# Designing a nanobody against a DUF3343 domain-containing protein

The target is a DUF3343 domain-containing protein from Oscillospiraceae, possibly a single domain of it.

Target sequence: MWKRTEKCVVAFSTTFAAMAMEAACRAAGLPGRIIPLPRSISAGCGLCWAGPAESREAIEELVIKKHLDVDGIYAMIL

Starting nanobody, numbered sequentially along the chain: QVQLQESGGGLVQAGGSLRLSCAASGSIFSIFAMGWYRQAPGKEREFVAGIFSNGGTDYADSVKGRFTISRDNDTVYLQMNSLKPEDTAVYYCAAWVVLPDGYYNLRRYWGQGTQVTVSS

Structure prediction before any mutation:
């Protein structure tokens, strides 16, 4: 059943960075998906990665390893 | 409300060295990472080096062994040795800042850029 919960939302500078994030997350087995960027976030591209809040630390580590061009990482209830 | 102030750019001959620095100030809870990017005329901005709060570092292949990134609190440094003409670019400081907003949201900020010119 759908339930609004806290999510880890990653915003990007470019669509290329968003696609690179998706590929890296899938390769690492991290849950989530690309969604339209929520209106409350201002960033360089209109796409973001949204995953479970508990993935925040793993997401941060992945950003480091892949040199992803991330504009921000946000805690949001979606 | 977060500012990055860069310094240390200039003109240097090939084989020479420069040290760039960048200080972050403003409304900051903590800094997740700081780094350097560069952009040469007619090219896209590219990653050069990054340093994370856990001390981890990373470098673009083109600068490994020649450039060293380091950090002291909210100031990041880039030691650039064995400079080549192809290193000529505007160098931009970047910082990923955790905000004092109660949500620990992280935002990326850019410096104004500093010119590095390496002559033959």
């Amino acid at each position: 059943m759908w339930k609004r919960t806290e999510k880890c939302v990653v915003a990007f500078s470019t669509t290329f960075a968003a696609m690179a994030m998706e590929a890296a997350c899938r390769a690492a087995g991290l849950p989530g998906r690309i969604i339209p960027l929520p209106r409350s976030i201002s960033a360089g591209c209109g796409l973001c990665w949204a995953g479970p809040a508990e993935s925040r630390e793993a997401i941060e580590e992945l950003v480091i390893k892949k040199h992803l061009d991330v504009d921000g990482i946000y805690a949001m209830i979606l | 409300q977060v500012q990055l102030q860069e310094s240390g750019g200039g003109l240097v001959q090939a084989g020479g060295s420069l040290r760039l620095s960048c200080a972050a100030s403003g409304s900051i809870f903590s800094i997740f990472a700081m780094g350097w990017y560069r952009q040469a005329p007619g090219k896209e901005r590219e990653f050069v080096a990054g340093i994370f709060s856990n001390g981890g570092t990373d470098y673009a292949d083109s600068v490994k062994g020649r450039f060293t990134i380091s950090r002291d609190n909210d100031t990041v440094y880039l030691q650039m040795n064995s400079l080549k003409p192809e290193d000529t670019a505007v160098y931009y400081c970047a910082a990923w800042v955790v905000l004092p907003d109660g949500y620990y949201n992280l935002r990326r900020y850019w410096g104004q850029g500093t010119q590095v010119t390496v002559s033959s």

All structures here are computed, and every statement about binding is a prediction from a modelled interface, not a measurement.

## 1. Arg108Ser

Arg108Ser is predicted to be severely damaging. In the starting design, this CDR3 arginine forms salt bridges with target Asp69 and Asp71, hydrogen-bonds to target Ser13, and pairs its backbone with that of Asp71. The mutant cannot be placed reliably on the target. Serine can still offer backbone hydrogen bonds, so the loss probably lies in arginine's reach and positive charge.

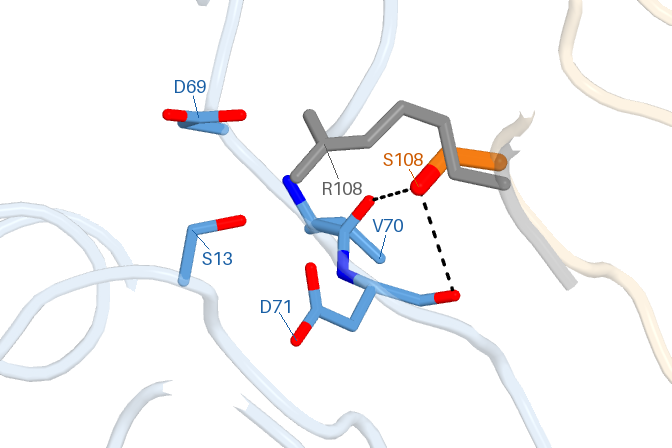
Arg108Ser near Ser13, Asp69 and Asp71, with the old side chain gray, the new one orange and target residues blue. Dashes in these pictures mark polar contacts in a single prediction; the text follows the consensus of the predictions, so the two can differ.

## 2. Phe52Met/Leu106Tyr

With Phe52Met/Leu106Tyr, predicted affinity decreases sharply. Phe52 in CDR2 rests on Ile64 of a target helix, while Leu106 in CDR3 lies against Ile73 of a target strand and shares backbone hydrogen bonding with it. Both hydrophobic contacts are altered at once and no dependable pose emerges, so their effects cannot be separated.

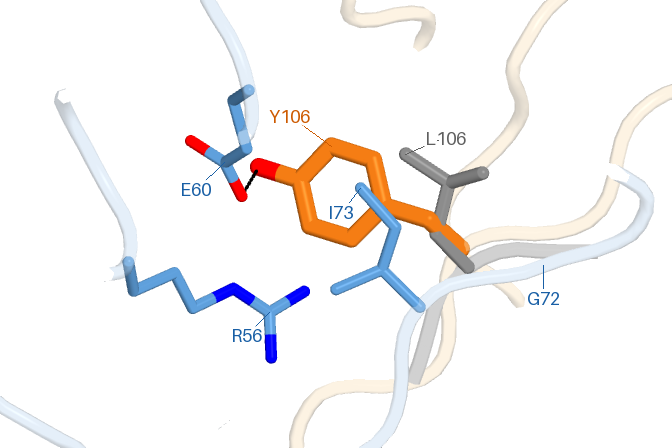
Leu106Tyr beside target Arg56, Glu60 and Ile73.

## 3. Asn105Val/Arg107Phe

Asn105Val/Arg107Phe is computed to be strongly unfavorable. Both original CDR3 residues lean on target Tyr74, and Asn105 also hydrogen-bonds to the backbone of target Ala75. Valine has no polar side-chain group to make such a bond, and phenylalanine is more rigid than arginine. Either could matter, since the candidate's placement is uncertain.

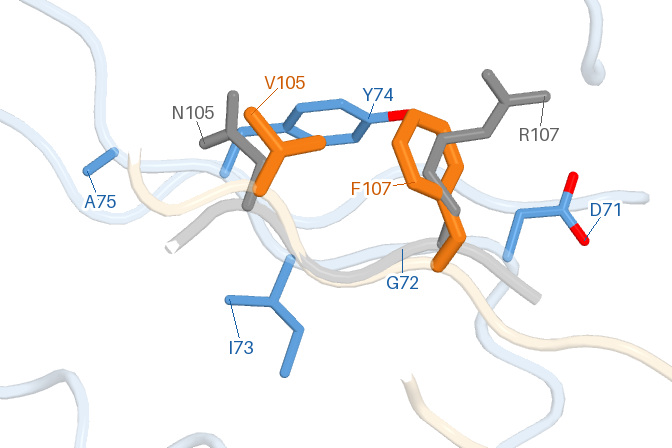
Asn105Val/Arg107Phe along the target strand from Asp71 to Ala75.

## 4. Phe52Trp/Leu106Tyr

The modelled interface deteriorates with Phe52Trp/Leu106Tyr, though less than in candidate 2. These two candidates differ only at binder position 52, suggesting that an aromatic ring suits the site on target Ile64 better than methionine does. Neither docks convincingly, and their shared tyrosine may be too bulky beside target Ile73.

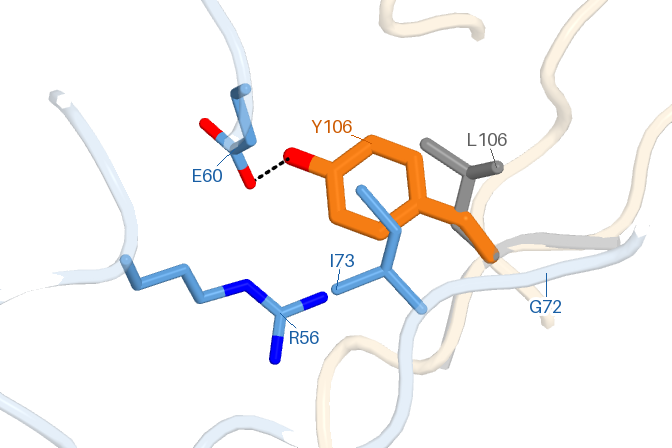
Leu106Tyr with target Glu60, Gly72 and Ile73.

## 5. Leu99Gly/Arg108Tyr

Leu99Gly/Arg108Tyr is predicted to impair binding greatly, leaving no trustworthy pose. Leu99 in CDR3 has no lasting contact with the target, although glycine could loosen the loop. The likelier cause is the uncharged Tyr108, which cannot replace the salt bridges to target Asp69 and Asp71.

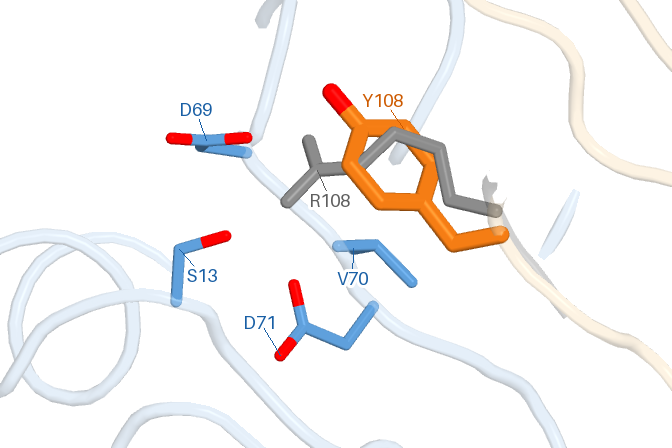
Arg108Tyr, laid onto the earlier design's pose, near target Ser13, Asp69 and Asp71.

## 6. Tyr104Glu/Asn105Leu

For Tyr104Glu/Asn105Leu, predicted affinity decreases. In CDR3, Tyr104 hydrogen-bonds through its backbone to target Arg56, and Asn105 contacts target Tyr74 and Ala75. Glutamate might seem a natural partner for Arg56, but no settled complex supports that pairing. Leucine also removes the amide available to bond with Ala75, so either mutation may be responsible.

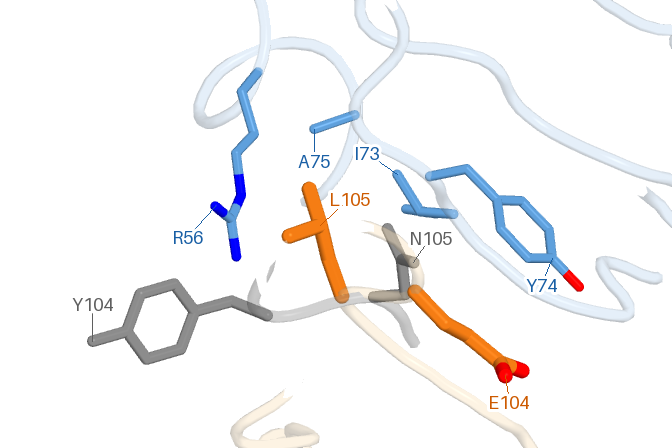
Tyr104Glu/Asn105Leu beside target Arg56, Tyr74 and Ala75.

## 7. Phe32Gly

Phe32Gly is predicted to be damaging. The CDR1 phenylalanine lies across Glu60 and Ile64, one turn apart on the target helix. Glycine leaves no side chain to cover this surface and makes the loop more flexible, which may explain why the binder's position becomes uncertain.

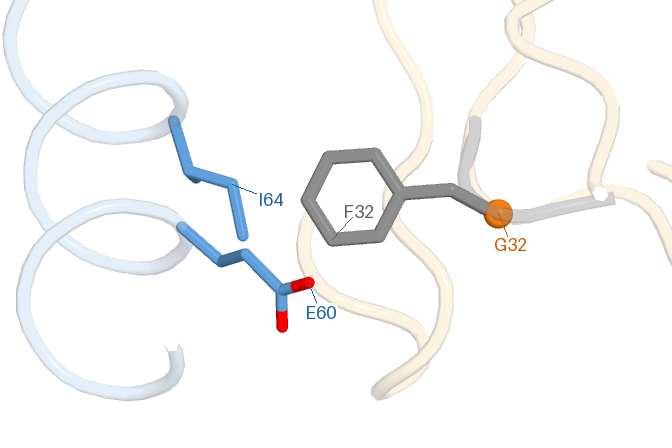
Phe32Gly, laid onto the earlier design's pose, opposite target Glu60 and Ile64.

## 8. Phe52Tyr/Arg108Tyr

The modelled interface deteriorates severely with Phe52Tyr/Arg108Tyr. The first mutation only adds a hydroxyl to the ring on target Ile64, whereas the second removes the charge facing target Asp69 and Asp71. No reliable pose results. Candidate 1 shows that losing the arginine can suffice for such a decline, so this candidate says little about Tyr52.

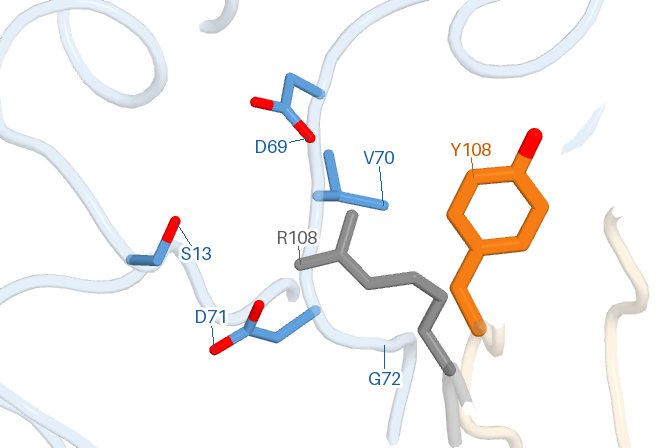
Arg108Tyr near target Ser13 and the Asp69 to Gly72 segment.

## 9. Tyr104Gln

Tyr104Gln is computed to be unfavorable, and its docking is unresolved. The contacts do not explain this, because Tyr104 bonds to target Arg56 through its backbone, which glutamine retains. The ring may help hold CDR3 in shape.

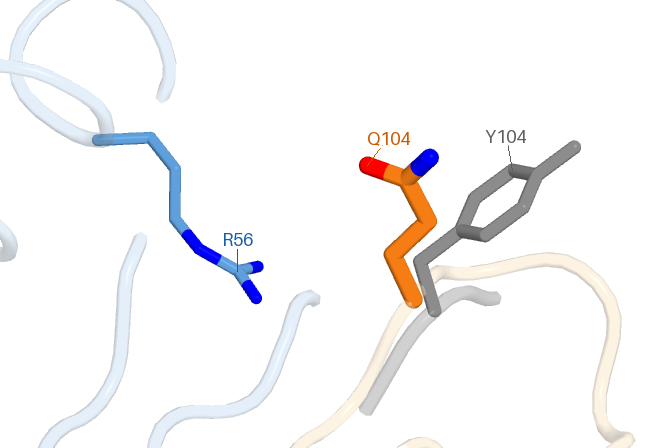
Tyr104Gln next to target Arg56.

## 10. Asn105Arg/Arg108Thr

Asn105Arg/Arg108Thr is predicted to impair binding severely, with no credible pose. CDR3 keeps its net charge, but the arginine leaves the site by target Asp69 and Asp71 and replaces a compact residue against target Tyr74 and Ala75. Charge apparently helps only where it is suitably placed. The starting design remains the running best.

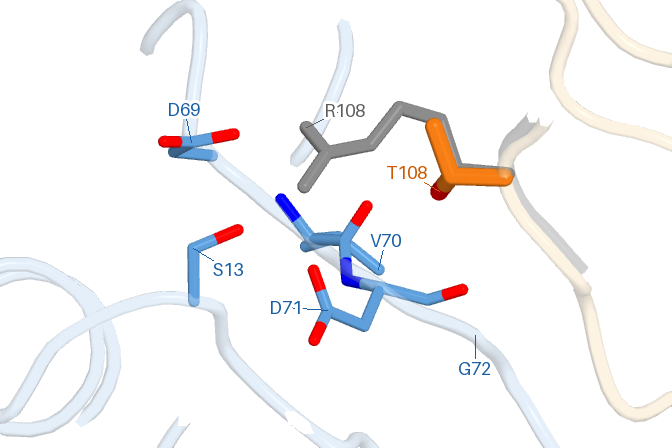
Arg108Thr, laid onto the earlier design's pose, near target Ser13, Asp69 and Asp71.

## 11. Phe32Asn

Predicted affinity decreases with Phe32Asn, and the model finds no clear placement. Asparagine is small and polar, a poor substitute for a ring lying over target Glu60 and Ile64. Together with the glycine result, this suggests that binder position 32 needs nonpolar bulk.

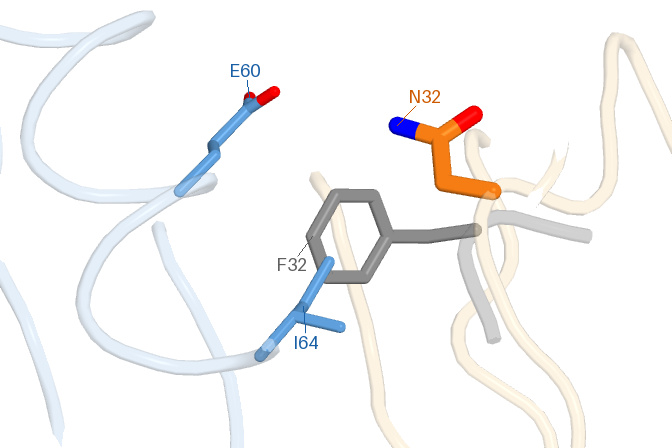
Phe32Asn facing target Glu60 and Ile64.

## 12. Val98Arg/Tyr103Arg

Val98Arg/Tyr103Arg is predicted to be advantageous and becomes the running best. Both positions are in CDR3, where Val98 has no persistent target contact and Tyr103 only grazes target Ala75. Arg98 now forms a salt bridge with target Glu60, despite lying near the like-charged target Arg56. Arg103 packs against Ala75 and hydrogen-bonds through its backbone to Arg56. Both underused positions gain contacts, so the benefit cannot be assigned to either alone.

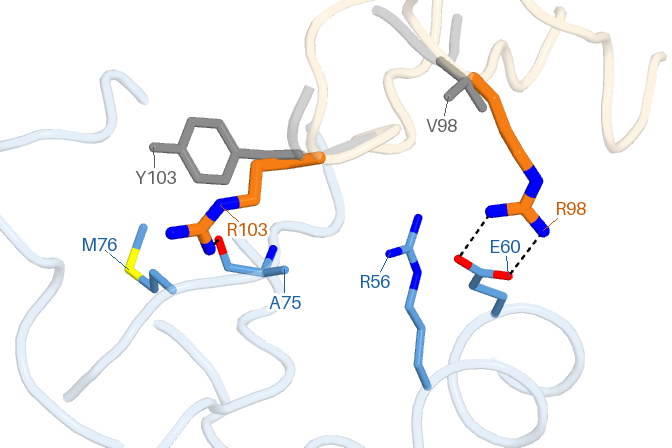
Val98Arg/Tyr103Arg with target Arg56, Glu60, Ala75 and Met76.

## 13. Arg107Met

The modelled interface improves with Arg107Met, which is carried forward. Arg107 lies against target Tyr74 without forming a salt bridge. Methionine keeps that contact and also covers target Gly72, suggesting that a flexible, uncharged chain fits this face of the strand better. The gain comes even though binder Phe32 loses its contact with target Glu60.

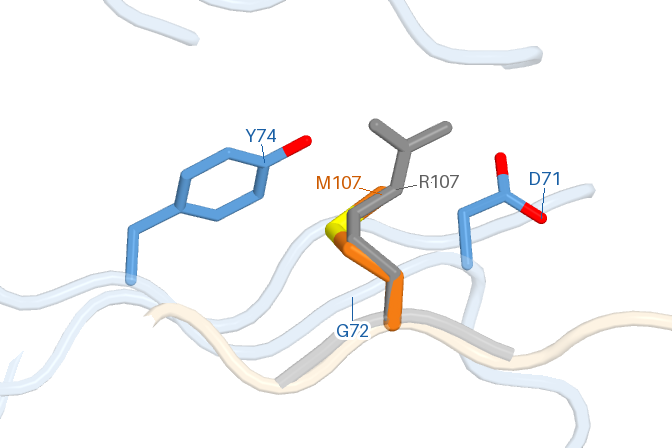
Arg107Met over target Asp71, Gly72 and Tyr74.

## 14. Tyr104Pro/Leu106Gly

Tyr104Pro/Leu106Gly is computed to be highly unfavorable and yields no dependable complex. In the running best, Leu106 packs against target Glu60 and Ile73, and its backbone pairs with Ile73. Glycine removes that side chain. Proline restricts the loop and lacks a backbone NH at the position that bonds to target Arg56. Either could disturb the fit of CDR3.

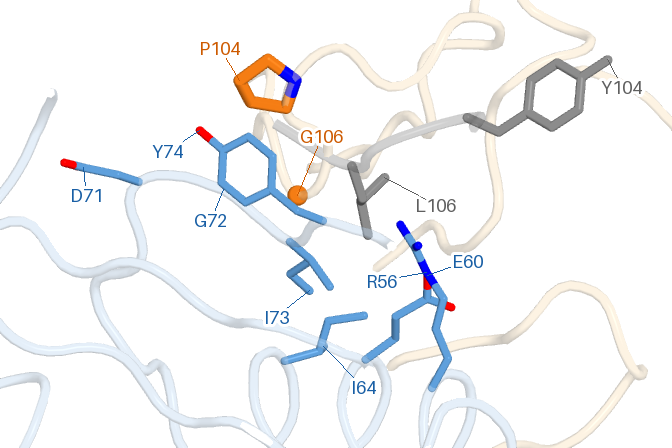
Tyr104Pro/Leu106Gly among target Arg56, Glu60, Ile64 and Ile73.

## 15. Arg103Phe/Met107His

With Arg103Phe/Met107His, predicted affinity decreases steeply. Phe103 keeps the backbone bond to target Arg56 and the packing on target Ala75, but loses the hydrogen bond that Arg103 makes to the Ala75 backbone in the running best. His107 only brushes target Asp71, Gly72 and Tyr74, whereas methionine sits firmly on the latter two. Both losses may contribute.

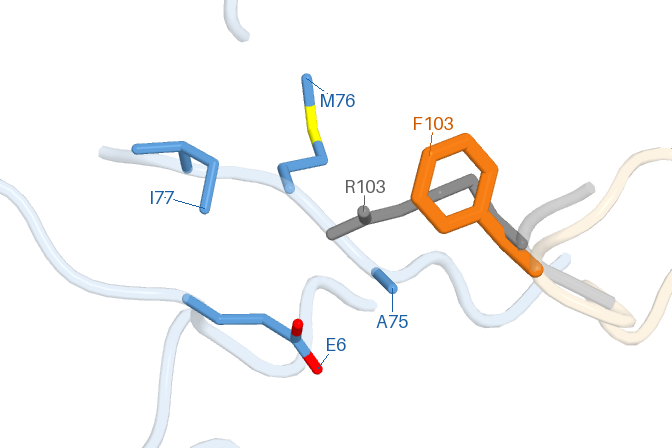
Arg103Phe near target Glu6, Ala75, Met76 and Ile77.

## 16. Arg103Leu

Arg103Leu alone is predicted to be very damaging. The backbone bond to target Arg56 survives, but both the packing on target Ala75 and the hydrogen bond to its backbone disappear. This isolates the value of binder Arg103, whose long chain and polar tip seem to engage the strand in a way that leucine cannot.

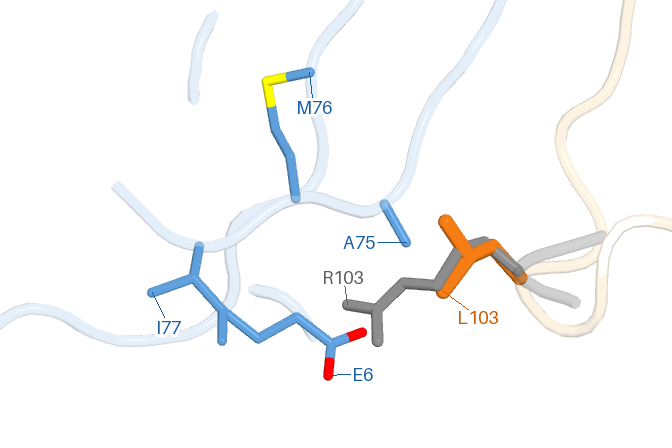
Arg103Leu beside target Glu6 and the Ala75 to Ile77 segment.

## 17. Asn105Arg/Met107Arg

The modelled interface deteriorates greatly with Asn105Arg/Met107Arg, and no firm pose remains. Restoring Arg107 undoes the mutation that added packing on target Gly72, but earlier designs dock with that arginine present. Suspicion therefore falls on Arg105, which may be too long for asparagine's place against target Tyr74 and Ala75.

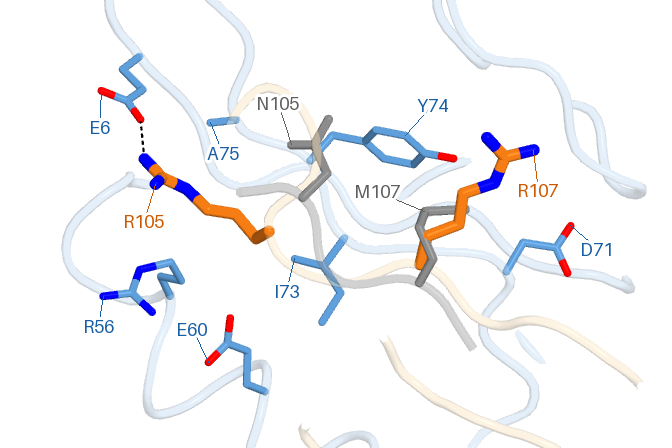
Asn105Arg/Met107Arg with target Glu6, Asp71, Tyr74 and Ala75.

## 18. Phe32Leu/Ala33Asn

Phe32Leu/Ala33Asn is predicted to improve binding and becomes the running best. In CDR1, Leu32 preserves phenylalanine's packing on target Ile64, and Asn33 packs against the same residue, which alanine hardly reaches. Fuller coverage of Ile64 may account for the gain, although neither mutation is tested alone. Elsewhere, binder Arg108 gives up its salt bridge with target Asp71.

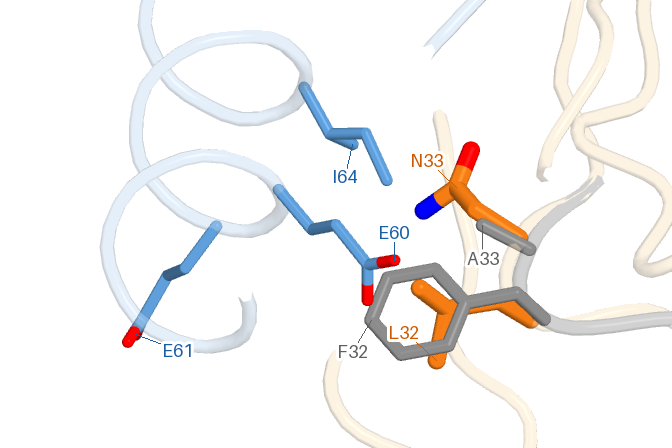
Phe32Leu/Ala33Asn facing target Glu60, Glu61 and Ile64.

## What the target wants from a binder

Candidate 18 is the best design overall. It carries Phe32Leu/Ala33Asn/Val98Arg/Tyr103Arg/Arg107Met, has a confidently modelled interface, and is predicted to bind far better than the starting nanobody.

Final sequence: QVQLQESGGGLVQAGGSLRLSCAASGSIFSILNMGWYRQAPGKEREFVAGIFSNGGTDYADSVKGRFTISRDNDTVYLQMNSLKPEDTAVYYCAAWVRLPDGRYNLMRYWGQGTQVTVSS

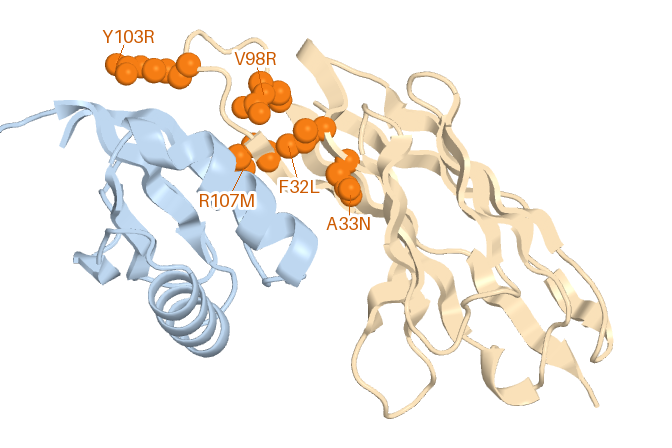
The final complex, with the target pale blue, the binder pale orange and side chains that differ from the start as orange spheres.

The predictions favor a CDR3 that runs along the target strand from Asp71 to Ala75, pairing backbones at binder Leu106 and Arg108. Along this stretch they favor a compact, polar Asn105 by target Ala75, an aliphatic Leu106 on Ile73, and a flexible, nonpolar Met107 over Gly72 and Tyr74. The evidence for Asn105 and Leu106 comes only from paired mutations.

Positive charge is favored where it meets an acidic partner. In the final model, binder Arg108 pairs with target Asp69, Arg98 with Glu60, and Arg103 with Glu6. Single mutations support the arginines at 103 and 108.

On the target helix, Ile64 is the center of packing, covered by binder Leu32, Asn33, Phe52 and Trp96. Trp96 also reaches target Val63 and Val70, while framework Phe47 rests on target His67.

The predictions argue against removing the binder's arginines at 103 or 108, putting small or polar residues at 32, and replacing Tyr104, even though its contact is through the backbone. They favor building on positions that scarcely reach the target while preserving the pairing along its strand.